# Fitting a nanobody to an acidic site on Trypanosoma p22

How can a binder grip a surface that is content in water? This site on the putative p22 protein of Trypanosoma is rich in aspartates and glutamates, whose charges are costly to bury without a partner. Among them lie a few hydrophobic side chains and an accessible strand edge. All structures and binding outcomes here come from computation, with nothing measured in the lab.

Target sequence: MRRVVASRKAICEYRLYSQVSPQGYPVTAVTPQQIRRVPFYRHRKLYDLTTRELSEEAIRDFLPPKPAVPAGWSMEHKIGSCRFDLTKTMGADDSAREDLHVVALMEPKKYEQTYRMDNGERNGEEYLVFNLFIKKHQHSGGVEFGLTSIDMELVMDSLVVHSTDREMDYSIGALGPGKTTSVGTSFGQKLNIECRRCRDYRYRGPMLNELDDDLTDEILDYLDERGVNNGFAEYMMAQAHFLEQEEYLNWLRLLKQFAT

Starting nanobody: EVQLVESGGGVVQPGGSLRLSCAASGFRFRSYRMYWYRQAAGIERELIASIRPSGRTYYVDSVKGRFTISRDNSENTMYLQMNSLRAEDTGLYYCTASRTGVRGGPPGEFDYWGQGTLVTVSS

In silico complex, binder last:
Amino acid sequence: MRRVVASRKAICEYRLYSQVSPQGYPVTAVTPQQIRRVPFYRHRKLYDLTTRELSEEAIRDFLPPKPAVPAGWSMEHKIGSCRFDLTKTMGADDSAREDLHVVALMEPKKYEQTYRMDNGERNGEEYLVFNLFIKKHQHSGGVEFGLTSIDMELVMDSLVVHSTDREMDYSIGALGPGKTTSVGTSFGQKLNIECRRCRDYRYRGPMLNELDDDLTDEILDYLDERGVNNGFAEYMMAQAHFLEQEEYLNWLRLLKQFAT
Amino acid sequence: EVQLVESGGGVVQPGGSLRLSCAASGFRFRSYRMYWYRQAAGIERELIASIRPSGRTYYVDSVKGRFTISRDNSENTMYLQMNSLRAEDTGLYYCTASRTGVRGGPPGEFDYWGQGTLVTVSS
């Protein structure tokens, strides 16, 4: 099992008990004719191992719980994708309407230390990077926040102001799996290079820690008024863990199917 | 104007207890990680505990299990409950703060310190 499970010792003991099940009954009691009627899996060992992993995951006591989507938000994830999105529309009327769109990849990252952790603990503190796009109705362009969820806190990494809808669309299109190491074909590399050129040549805002605290406080308050705060960062991490577990189970099921 | 005001220090016997307070103003308290430092005579200030806006705490080994840091974001105040005090806990206790929520966080430069509150542990 690739995840740390609080009850791994108990799972191991359960697994050992399962190994003495009667499934090991010898087949020497069957005739050649009866052997032909026995179901046959093409990759029997791979099939059995994936079946066992799925069974162990189904009884695991510490599975990530499905978090409640924050009020006013809609969450969307397509099975087989590493991406999930949150959307919210807010505002009293059309002239005050704002459309909020969060894009995230579900795999949290780890690093030894963040901000030189005071306690010296270094257990690969998890973090999740995500982007928030905000568009006001009847305005061209909008804003893009680079955000991080770490240690149940929201960290604002960057703020980019886009003057046109096309700039917003290019920035959204540069996110996700196709942005990274898209090395499959020259076509894929060419598309990703073009999207990266649009992002790489754009002024991505100042270093936020060099701004006046009053300005950054107002920007953080702007986010908080829209529900984008420490509680939201905590939700994003929980949602990522839940979805990654769901994708892992789907991956196991697909691998088991392949082994037939 | 940023202000940090420590209070609650005093003279106690070994094994006694004290509760320190740090009242903060002039900044968005809930955006800051709060710290307690102490300075004994002839020694540099040392970190003893900290608390994040989330309530997550850190303690150095010498005070773990004896000291409890807490915060009240609605009152802009941080506390340090000190139990089982020892002679080596004697010193001047300061609070300070560092900005969170923005990338590139402070490199340990604390621009604002209170005057400190004196804790004396003697028989």

Numbering is sequential along each chain, with no antibody scheme. Residues mentioned from 115 upward are the target's, and the rest are the binder's.

At the start, all three binding loops engage. In CDR1, R28 pairs with target D221. In CDR2, R52 pairs with D151 and E153. In CDR3, R99 bridges D213 and D217, V102 rests against L208 and T216, and G101 and R103 hydrogen-bond to M156, backbone to backbone. Each mutant is compared with the baseline, the best design so far.

## R28K and G104P

Q: What happens with lysine at CDR1 position 28 and proline at CDR3 position 104?

A: The mutant is predicted to bind better and becomes the baseline. The pose shifts, and where R28 pairs with D221, K28 pairs with D214 and D217 and lies against D213. Position 104 only grazes N209 either way. A better match to the acidic helix or a stiffer loop could be responsible.

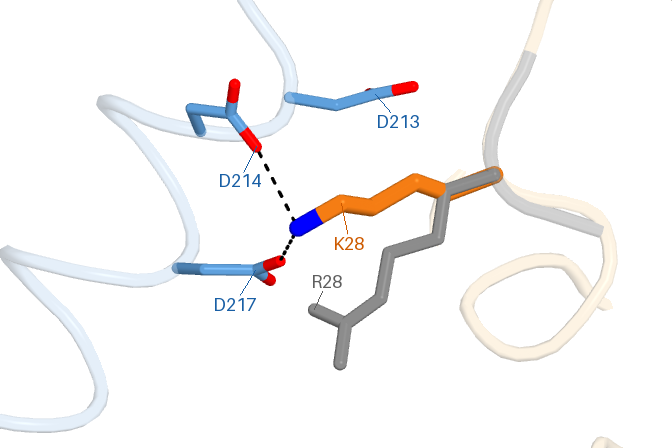
R28K near target D213, D214 and D217, with the old binder laid onto the new pose, the old side chain gray, the new one orange and target residues blue. Only one of the repeated predictions is pictured each time, with dashes for its possible hydrogen bonds; only those that persist from model to model count as bonds in the text.

## S54D and V102I

Q: What do an aspartate in CDR2 and a larger hydrophobic residue in CDR3 do?

A: The predicted effect is about neutral, so the baseline stays. I102 keeps valine's contacts with M156, L208 and N209 and adds T216 and L220, while D54 just brushes N230. Binder R52 loses its salt bridge to E153, so gains and losses may cancel.

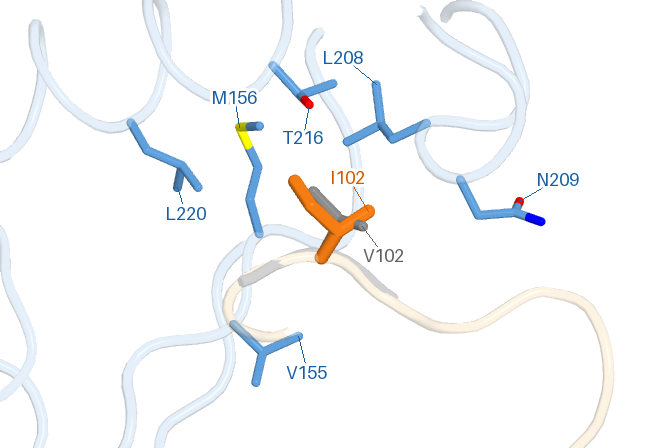
V102I beside target V155, M156, L208, N209, T216 and L220.

## R33G, R99Y and G101S

Q: What if two arginines become glycine and tyrosine, and G101 becomes serine?

A: This mutant is predicted to bind far worse, and no reliable pose emerges. In the baseline, R33 pairs with target D118 and E121, R99 pairs with D213 and D217, and G101 bonds to the M156 backbone. Lost charge pairing or crowding at the strand could explain the drop.

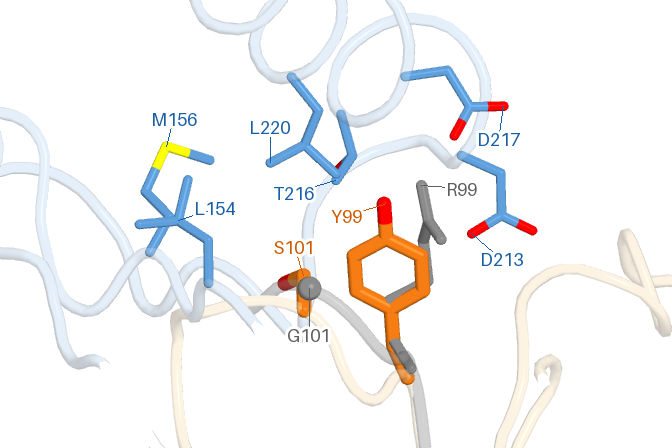
R99Y and G101S laid onto the earlier pose, with target L154, M156, D213, T216, D217 and L220.

## R33P, R52E and P107Q

Q: How does the binder respond to one substitution in each loop?

A: The predicted effect is strongly negative, and the binder's placement becomes uncertain. R52E puts a negative charge where arginine pairs with target D151 and E153, which suggests repulsion. But the salt bridges of R33 and the packing of P107 against R116 are also given up, so the cause is unresolved.

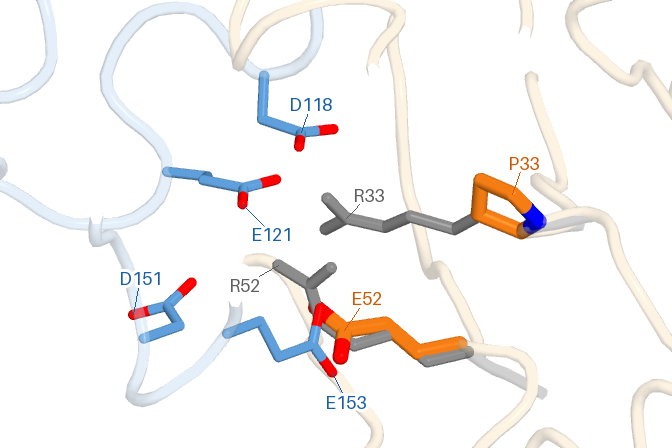
R52E and R33P laid onto the earlier pose, with target D118, E121, D151 and E153.

## S98R and P107G

Q: What follows when CDR3 gains an arginine and trades a proline for glycine?

A: The pair is predicted to strengthen binding and is carried forward. S98 hardly reaches target M117, whereas R98 hydrogen-bonds to its backbone and forms a salt bridge with D118. G107 gives up proline's packing against R116, while binder P106 settles onto M207. The added charge, a freer loop or both may help.

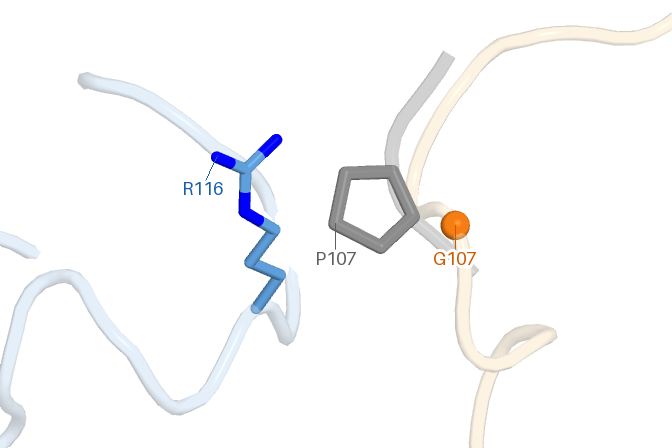
P107G beside target R116.

## G101W and P106M

Q: How do tryptophan and methionine fare at these CDR3 positions?

A: They are predicted to be very harmful, leaving no dependable pose. In the baseline, G101 bonds to the target's M156 backbone and P106 rests on M207. Tryptophan plausibly cannot fit where two backbones approach so closely, though losing the proline may also matter.

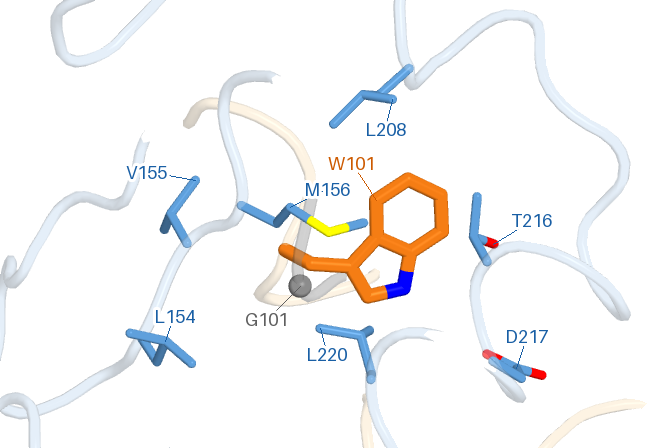
G101W among target L154, V155, M156, L208, T216, D217 and L220.

## T100W and G105T

Q: What comes of enlarging two CDR3 residues that scarcely meet the target?

A: The mutant is predicted to bind worse. W100 lies against E153 and hydrogen-bonds to it, and T105 bonds to N209, while binder R52 loses its packing on E153. The contacts do not clearly explain the result, though a new hydrogen bond may be worth little if it merely replaces one to water.

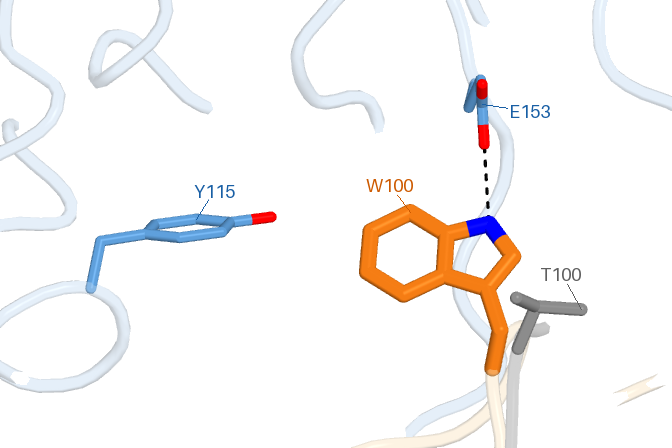
T100W beside target Y115 and E153.

## S31K and R98K

Q: What does lysine do at CDR1 position 31 and CDR3 position 98?

A: Together these substitutions are predicted to weaken binding greatly. K31 lacks serine's hydrogen bond to target D217, and K98 keeps neither arginine's bond to the M117 backbone nor its salt bridge to D118. Binder K28 and Y32 also lose packing on D213. Side-chain geometry seems to matter more here than extra positive charge.

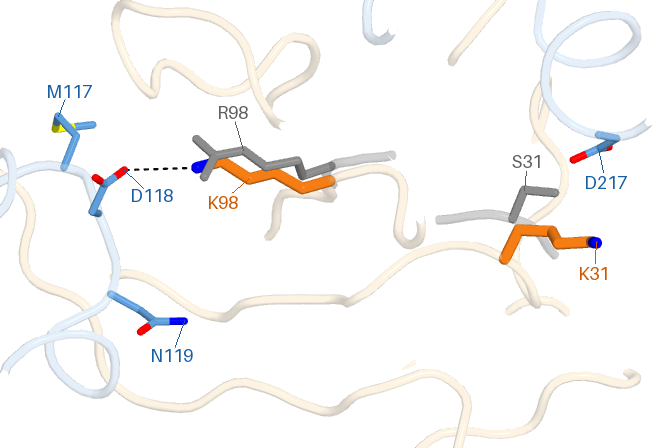
R98K and S31K with target M117, D118, N119 and D217.

## Y58S and T100A

Q: What comes of shrinking one side chain in CDR2 and another in CDR3?

A: The predicted effect is positive, and both substitutions join the baseline. S58 drops tyrosine's contact with target E121, and A100, like threonine, only skims L220. No new contact accounts for the gain.

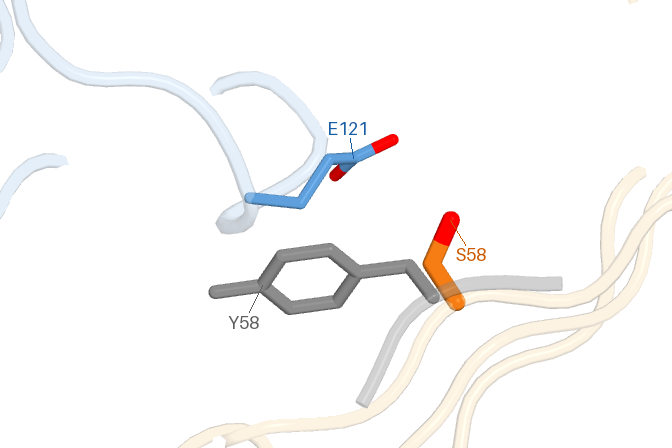
Y58S beside target E121.

## R56I and V102I

Q: What if isoleucine occupies both CDR2 position 56 and CDR3 position 102?

A: The pair is predicted to be harmless but no improvement, so it is not kept. I102 again reaches T216 and L220, while I56 loses arginine's bonds to D151. In the shifted pose, binder R33 and R52 make new bonds to D151, which may compensate.

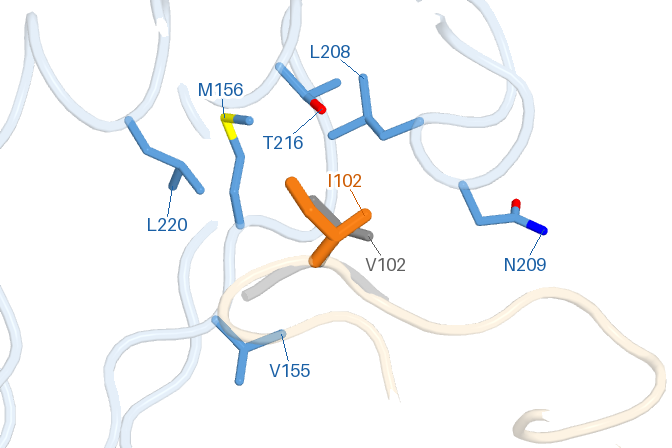
V102I with target V155, M156, L208, N209, T216 and L220.

## V102R and R103Q

Q: What happens when CDR3 carries arginine at 102 and glutamine at 103?

A: This mutant is predicted to bind far worse. R102 finds polar partners, including target D213, but abandons valine's packing on M156 and L208. Q103 keeps the backbone bond to M156 but cannot form a salt bridge with D157. The new polar contacts apparently do not repay these losses.

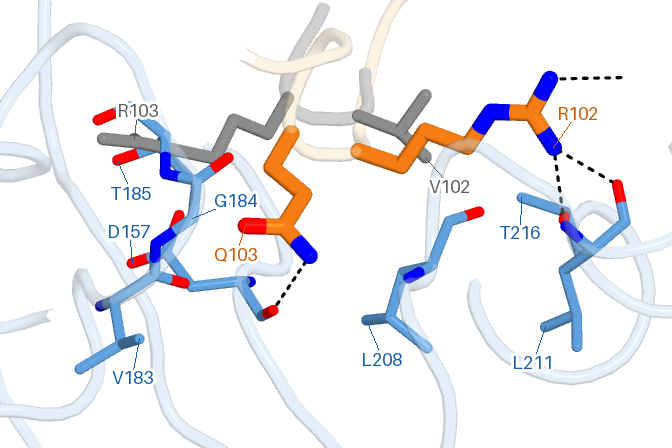
V102R and R103Q with target D157, V183, G184, T185, L208, L211 and T216.

## R33S, S54D and V102I

Q: How do S54D and V102I fare alongside serine at CDR1 position 33?

A: The combination is predicted to be helpful and becomes the baseline. R33S gives up a salt bridge to target E121 but removes a positive charge close to target R122. The pose shifts, D54 hydrogen-bonds to N230, I102 extends to T216 and L220, and binder R98 pairs with E153. Relieved repulsion is a tempting explanation, since the other two substitutions are neutral in the earlier mutant, but that comparison uses a different baseline.

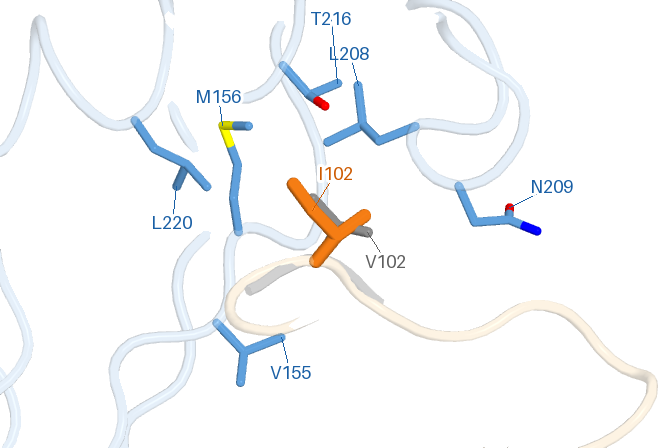
V102I among target V155, M156, L208, N209, T216 and L220.

## D54S and R99Q

Q: What if position 54 returns to serine and R99 becomes glutamine?

A: The predicted effect is strongly negative. Q99 keeps a hydrogen bond to target T216 but loses the salt bridges to D213 and D217, and S54 lets go of N230. The pose shifts too. Because earlier baselines tolerate S54, the missing arginine is the likelier cause.

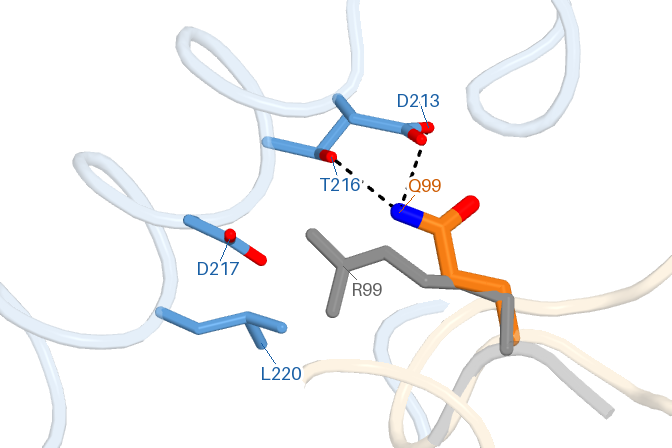
R99Q beside target D213, T216, D217 and L220.

## K28Y and R99H

Q: How do aromatic side chains fare at two positions facing the acidic helix?

A: They are predicted to weaken binding sharply, and no trustworthy pose remains. In the baseline, K28 and R99 together pair with target D213, D214 and D217. Tyrosine is neutral and histidine mostly so, which probably leaves those charges unmatched.

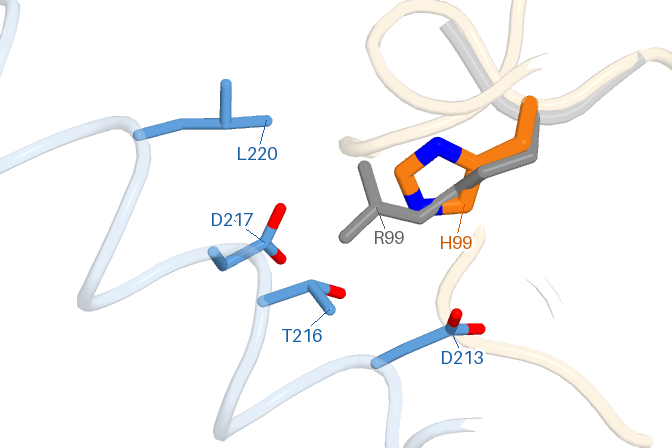
R99H laid onto the earlier pose, with target D213, T216, D217 and L220.

## The resulting design

The best design carries R28K, R33S, S54D, Y58S, S98R, T100A, V102I, G104P and P107G. It is predicted to bind far better than the start, with a confidently modelled interface.

Final sequence: EVQLVESGGGVVQPGGSLRLSCAASGFKFRSYSMYWYRQAAGIERELIASIRPDGRTSYVDSVKGRFTISRDNSENTMYLQMNSLRAEDTGLYYCTARRAGIRPGPGGEFDYWGQGTLVTVSS

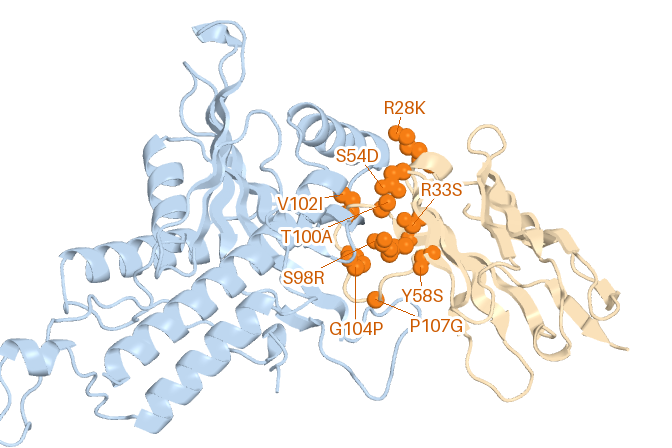
The whole final complex, with the target pale blue, the binder pale orange and side chains that differ from the start as orange spheres.

## What this target wants

The predictions favor well-placed positive charges on the binder: lysine at 28 and arginine at 99 against target D213, D214 and D217, arginine at 98 near E153, and arginine at 103 beside D157. Binder R52 bonds to the backbone of D151 and M152, while S31, Y32 and D54 supply further hydrogen bonds.

They also favor glycine at 101, where the loop meets the target's M156 backbone, and valine or isoleucine at 102 against M156 and L208. Small residues suffice at 33, 58 and 100.

Because substitutions come in groups, each positional lesson is an inference. Still, the predictions argue against replacing R99, adding bulk at 100 or 101, making 52 acidic or charging 102. They also discourage adding positive charge indiscriminately, since even this acidic site has an arginine of its own in R122.